Nanobody variants against a DinB family protein

The target is a DinB family protein from the FCB group.

Target sequence: MNDQSRIRELLLEQLTGRNAHVDFQKAVENLSMSDLGKKPEHFPHTIWELIEHIRIAQHDIVAFSKDPDYESPNWPEGYWPESDKPDSMDEWQDSLEAIEKDHKEMEKLVKDKANDLLIPLKHGDGQTLFREAMLIVDHNAYHIGQIVQMRRVMDIW

Starting nanobody, numbered sequentially along its chain: QLQLVESGGGLVQAGGSMRLSCAASGSIGYYRVGWHRQAPGKQRELVAAIERGGTNYDDSVKGRFTISRDNTKNTVYLQMNSLKVEDTAVYYCARGGIYEPELAYWGQGTQVTVSS

Here is the predicted structure of the unmutated complex.
Amino acid sequence: MNDQSRIRELLLEQLTGRNAHVDFQKAVENLSMSDLGKKPEHFPHTIWELIEHIRIAQHDIVAFSKDPDYESPNWPEGYWPESDKPDSMDEWQDSLEAIEKDHKEMEKLVKDKANDLLIPLKHGDGQTLFREAMLIVDHNAYHIGQIVQMRRVMDIW
Amino acid sequence: QLQLVESGGGLVQAGGSMRLSCAASGSIGYYRVGWHRQAPGKQRELVAAIERGGTNYDDSVKGRFTISRDNTKNTVYLQMNSLKVEDTAVYYCARGGIYEPELAYWGQGTQVTVSS
């Protein structure tokens, strides 16, 4: 009998709650075209670049977790956008929606009691669904912190 | 703290082969691992890496070098064939984060010297 319900509950809380810091939506609200393409002194990336990095990395995590035939992008270029700003605010919105879609997909994988959280994925190299979900939390929190500090430096927080 | 220890370096004649090993004190299974080298007077450069997307090689070593790993031994290997004098360098093993380019754990390095 494999009862992982408490672990599943706590993991879902981390994916959805973000109790230690502001959430993703708060970090990216009320940004203009010019804000998205601005790179403050001593920061190596624009907000757009960081958001696209989050999108690409999160999609990589989710797709790997679901599809044994998935192939990751080339490192490191494939995990970053080619442009330092979006082409339009529509592209910005599309990126945010893609992030939300993949995040919800990971939530569904974790919610599904048929998915063992702790047995390594058959097509992986030791990765468990638990580890992949934690990686989303870990990686997103790191870059949310960067975005908030960039907004503070830019006087738009 | 994760430790990485390189071995297998030394002196080899041009055209020869050499196999480097990197023993890790902890898990490397799903982390990015790789080999870098630093030739005299040059900056450290990527040689080969094992990533979630597969293996990557610097163009100067493609077809001659092969990276592999044995997760049961927590060991990364670099098989170097058809060695050239230009391959002379200190070779470093490294493990980093999955998505960030910055490598967090480095070995001490092993000298590879290719004589003509």

All structures and outcomes here are computed predictions, and none rests on a binding measurement.

1. The replacement p.Tyr99Asp, in CDR3, ranks lower than the starting design. The nanobody's tyrosine rests against target Ala57, Ile61, Tyr79 and His139 and hydrogen-bonds to target Asp60, whereas the aspartate variant cannot be placed reliably. A short, charged side chain probably fails to cover this helical surface, and Asp60 may repel it.

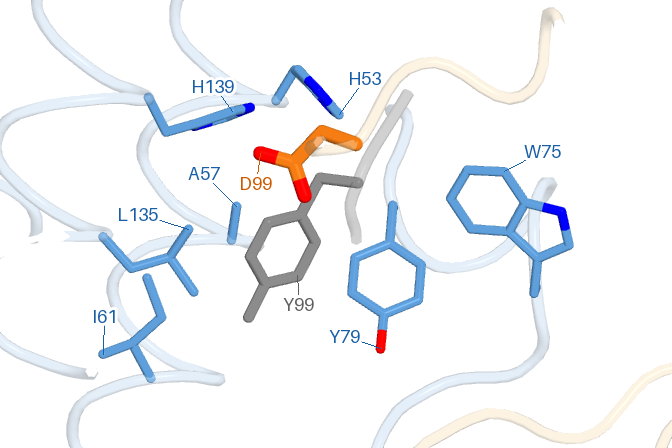
Replacement p.Tyr99Asp overlaid on the earlier pose, with the old side chain gray, the new one orange and target residues, including Ala57, Ile61 and Tyr79, blue. In every panel, a dashed line is a polar contact in that particular model; the text follows the consensus of the predictions, so the two can differ.

2. Combining p.Tyr99Phe and p.Glu100Gln in CDR3 is predicted to diminish binding. Phenylalanine lacks the hydroxyl that can bond to target Asp60, and glutamine removes the charge of Glu100, which hydrogen-bonds to target His53, His139 and His143. The modelled complex is too uncertain to show new contacts, and either replacement could be responsible.

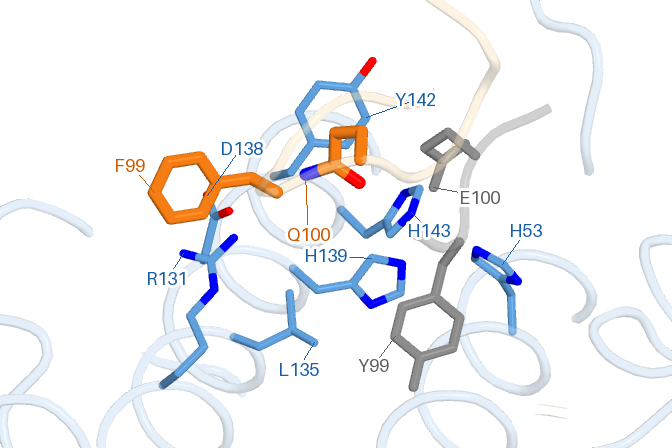
Replacements p.Tyr99Phe and p.Glu100Gln overlaid on the earlier pose, near target His53, His139 and His143.

3. With p.Glu100Tyr alone, the nanobody is expected to be a weaker binder. No dependable pose emerges, but a bulky ring plausibly fits poorly where glutamate reaches among the target's histidines.

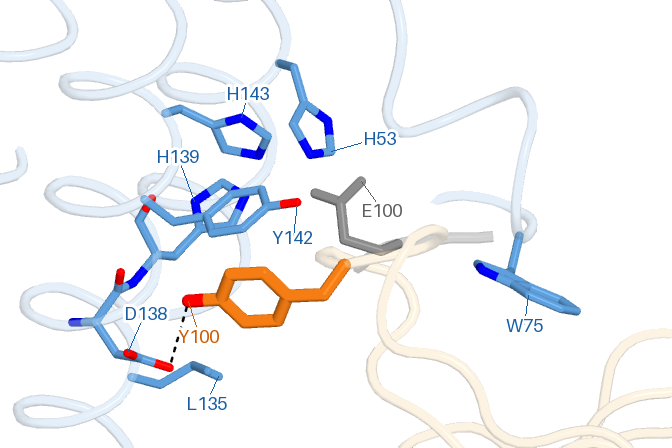
Replacement p.Glu100Tyr with target His53, His139, Tyr142 and His143.

4. The CDR2 pair p.Glu51Trp and p.Arg52His ranks about level with the starting design, which is retained. Glu51 only grazes target Trp75, while tryptophan lies against both Asn74 and Trp75. Arg52 forms salt bridges with target Asp60 and Glu132 and leans on Phe64, while histidine offers just a hydrogen bond to Asp60. Elsewhere, the nanobody's Tyr99 backbone gains a bond to target His53, and its Pro101 leaves Trp75. Gains and losses may cancel.

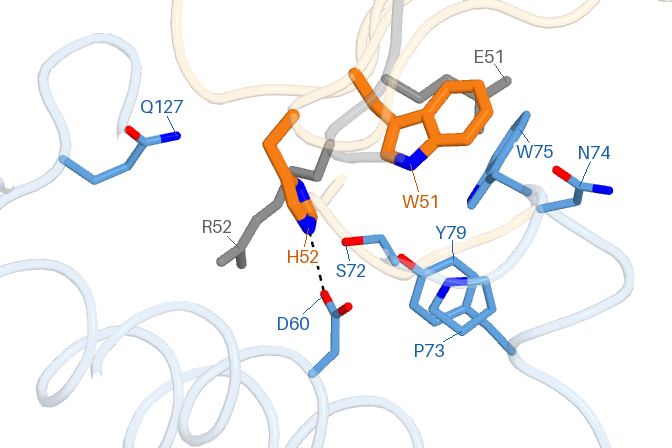
Replacements p.Glu51Trp and p.Arg52His with target Asp60, Asn74 and Trp75.

5. In CDR1, p.Gly29Ser leaves predicted affinity essentially unchanged and is not kept. Glycine and serine both merely brush target Asp125, so the added hydroxyl seems to find no useful partner.

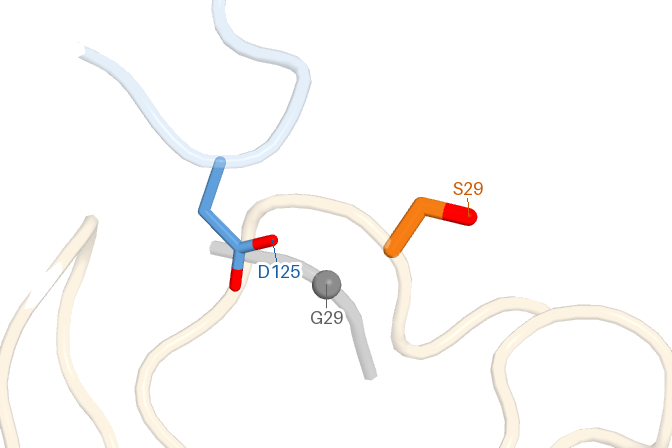
Replacement p.Gly29Ser beside target Asp125.

6. The CDR2 replacement p.Glu51Tyr comes out far ahead in the prediction and gives the best design so far. Its own contacts hardly explain this: glutamate skims target Trp75, and tyrosine only skims Gln127 and Leu135. However, nanobody Leu46 and Ala49 now settle against target Trp75, and nanobody Asn56 hydrogen-bonds to that residue's backbone. The benefit may therefore be indirect, through better seating around the tryptophan.

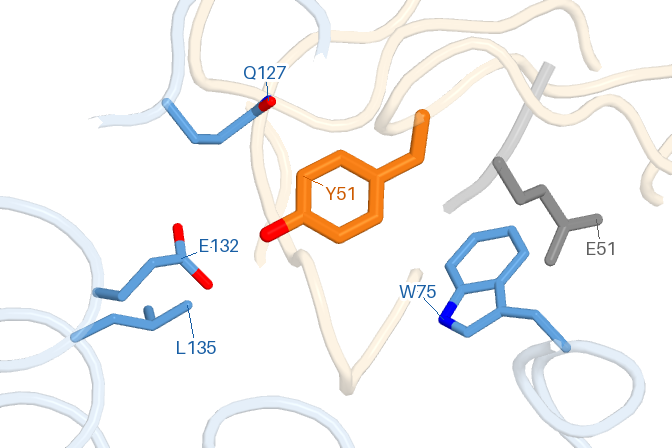
Replacement p.Glu51Tyr with target Trp75, Gln127, Glu132 and Leu135.

7. Adding p.Arg32Phe in CDR1 to the Tyr51 design makes predicted affinity far lower. Arginine lies against target Trp75. Phenylalanine contacts both Trp75 and Tyr79, but the backbone of nanobody Ile98 loses its hydrogen bond to Trp75. A flexible, positive side chain may suit the electron-rich indole better than a rigid ring does, even one that touches more of the target. Arg32 stays.

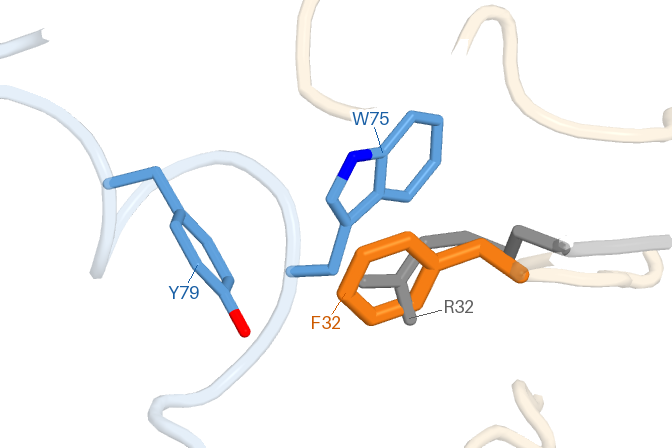
Replacement p.Arg32Phe with target Trp75 and Tyr79.

8. The variant p.Tyr51Phe ranks lower than the best design so far. Tyrosine lightly touches target Gln127 and Leu135, and phenylalanine retains only the faint Gln127 contact. Since the residues differ by a hydroxyl, that group appears useful, although these sparse contacts do not show why.

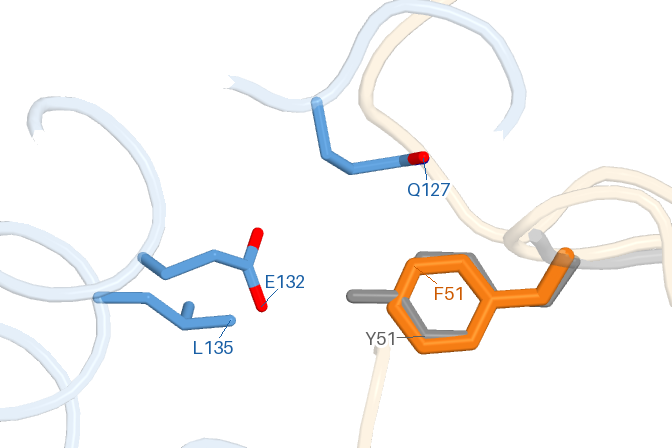
Replacement p.Tyr51Phe with target Gln127, Glu132 and Leu135.

9. Together, p.Tyr30Leu in CDR1 and p.Gly96Tyr in CDR3 are predicted to boost binding, and both are carried forward. Leu30 preserves the packing against target Gly126, Gln127 and Arg131 and adds a backbone hydrogen bond to Arg131. Tyr96 reaches target Trp75, where glycine had no stable contact, and nanobody Arg52 gains a hydrogen bond to target Ser72. A closer CDR1 fit or fuller burial of Trp75 could account for the gain, but the variant does not separate them.

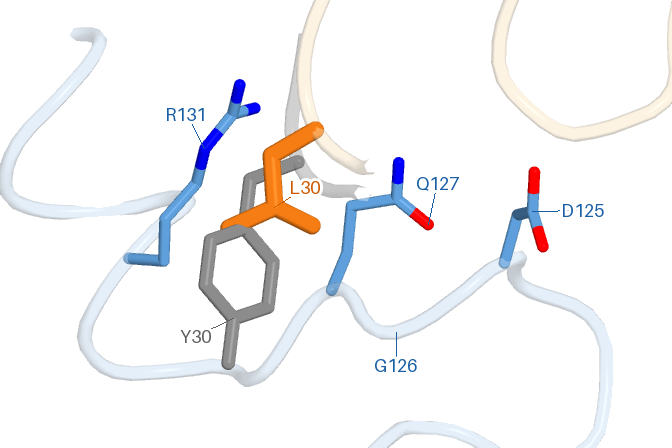
Replacement p.Tyr30Leu with target Gly126, Gln127 and Arg131.

10. Pairing p.Gly53Pro in CDR2 with p.Glu100Thr in CDR3 comes out about even in the prediction, and neither is adopted. Position 53 trades a glancing contact with target Asp125 for one with His123. Thr100 gives up glutamate's bonds to the target histidines and only grazes Trp75. Packing of nanobody Arg52 on target Gln127, and of nanobody Leu103 on target Tyr142, also disappears. The contacts do not explain the tie, which suggests that the histidine bonds are dispensable here or that proline compensates.

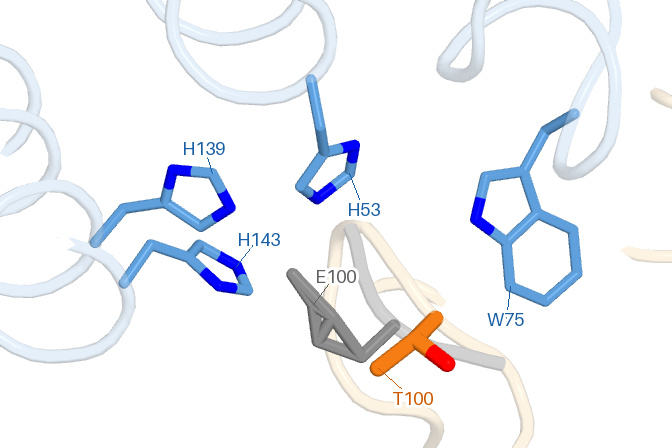
Replacement p.Glu100Thr with target His53, Trp75, His139 and His143.

11. A nanobody carrying p.Tyr99Val is expected to be a weaker binder. Tyrosine spans target Ala57, Asp60, Ile61, Tyr79, Leu135 and His139 and hydrogen-bonds to Asp60, whereas valine meets only His53 and His139. Target Trp75 also loses its packing with nanobody Ala49 and its bond to the Ile98 backbone. Hydrophobicity alone seems insufficient without tyrosine's reach and polar tip.

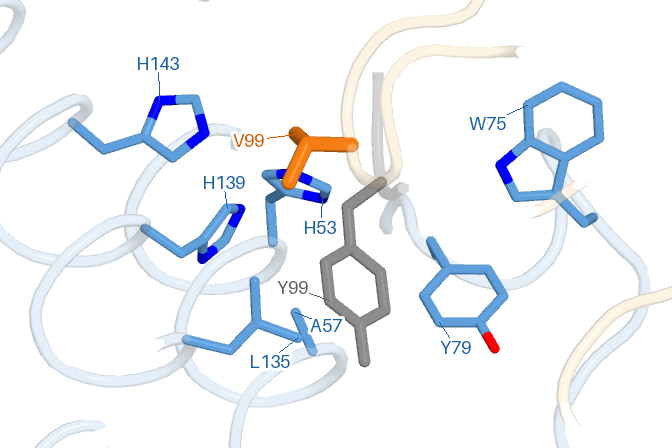
Replacement p.Tyr99Val with target His53, Ala57, Tyr79 and His139.

12. The double replacement p.Tyr96Ala and p.Tyr99Arg falls far behind in the prediction. It removes one ring from target Trp75 and another from the site around target Ala57 and Ile61, and no trustworthy pose results. Arginine could in principle pair with target Asp60, but burying its charge among nonpolar residues may be costly. The share of each replacement is unknown.

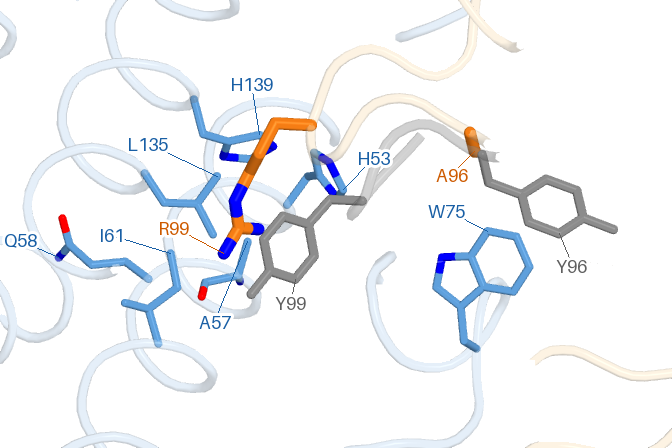
Replacements p.Tyr96Ala and p.Tyr99Arg overlaid on the earlier pose, near target Ala57, Ile61 and Trp75.

13. With p.Leu30Tyr and p.Glu100His, predicted affinity is lower. Tyr30 covers the same target residues as leucine but loses the backbone bond to Arg131. His100 maintains hydrogen bonds to target His53, His139 and His143 and also presses against His53. Nanobody Tyr99 gains a bond to the backbone of target Ala57, yet nanobody Leu46 and Ala49 leave target Trp75, and Arg52 leaves target Gln127. These scattered losses may outweigh the gains, though neither replacement can be singled out.

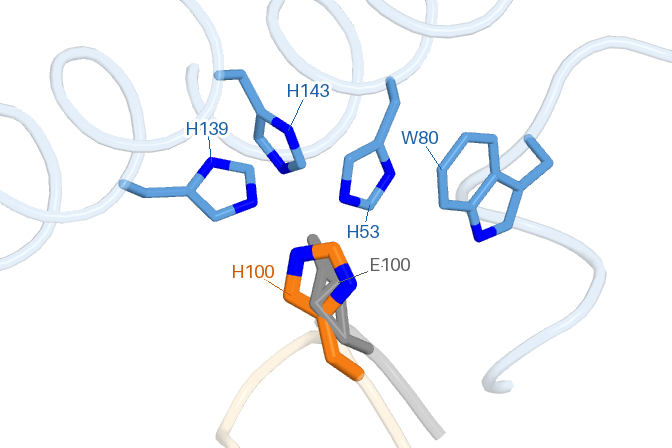
Replacement p.Glu100His with target His53, Trp80, His139 and His143.

14. In CDR3, p.Leu103Gln ranks higher and joins the best design so far. Leucine's nonpolar contact with target Tyr142 becomes a hydrogen bond, suggesting that an amide is the better partner for this tyrosine. Nanobody Asn56 also gains contact with target Asn74, while the nanobody's Ile98 backbone loses its bond to target Trp75, so that bond is apparently not essential.

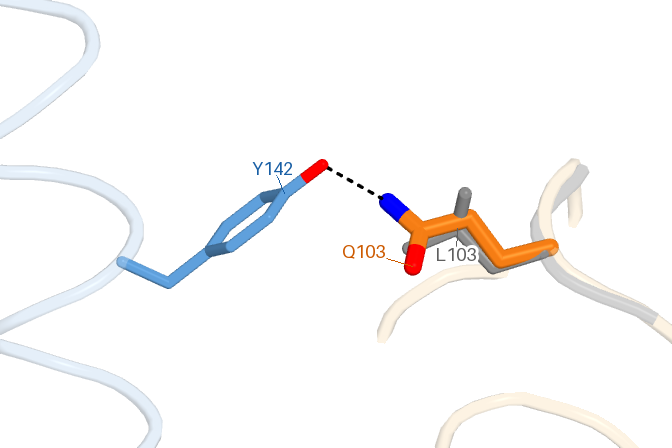
Replacement p.Leu103Gln beside target Tyr142.

15. The variant p.Leu30Phe ranks about the same as the Gln103 design, so leucine remains. Phenylalanine still lies against target Gly126 and Gln127 and keeps the backbone bond to Arg131, though it no longer packs against that residue. The site seems to accept either hydrophobic side chain.

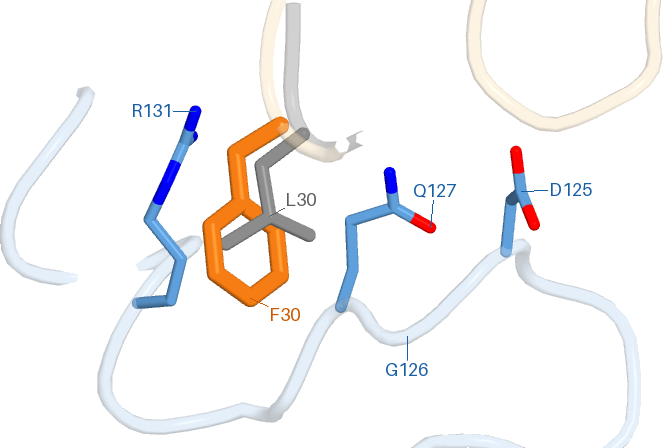
Replacement p.Leu30Phe with target Gly126, Gln127 and Arg131.

The best design overall carries p.Tyr30Leu, p.Glu51Tyr, p.Gly96Tyr and p.Leu103Gln. It ranks far higher than the start, and its interface is predicted with confidence.

Final sequence: QLQLVESGGGLVQAGGSMRLSCAASGSIGLYRVGWHRQAPGKQRELVAAIYRGGTNYDDSVKGRFTISRDNTKNTVYLQMNSLKVEDTAVYYCARYGIYEPEQAYWGQGTQVTVSS

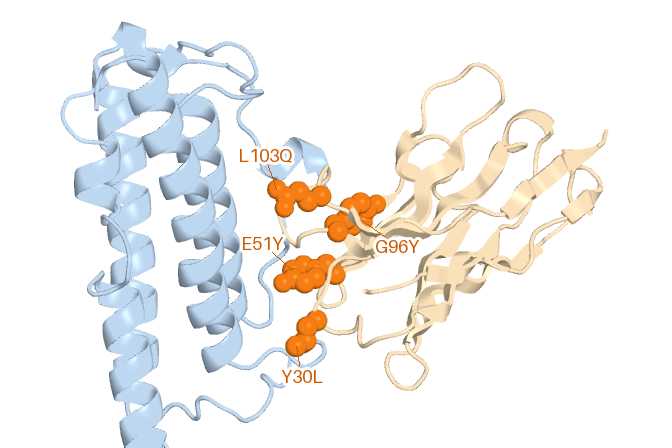
The whole final complex, with the target pale blue, the nanobody pale orange and side chains that differ from the start as orange spheres.

The predictions favor a binder that surrounds target Trp75, here with Arg32, Leu46, Ala49, Asn56, Tyr96 and Pro101, and fills the helical site beside target Asp60 with Tyr99. They also favor tyrosine at binder position 51, which gives the largest predicted gain and hydrogen-bonds to target Arg131 in the final complex. Leucine or phenylalanine at position 30 suits the target's Gly126 and Gln127 loop, and glutamine at 103 suits target Tyr142.

Charged residues complete the modelled interface. Binder Arg52 pairs with target Asp60 and Glu132, and framework Arg69, which is never varied, pairs with target Asp125. Binder Glu100 engages the target's histidines, although threonine is tolerated alongside Pro53.

In the binder, the predictions argue against short side chains at 99, tyrosine at 100, and phenylalanine at 51 or especially 32.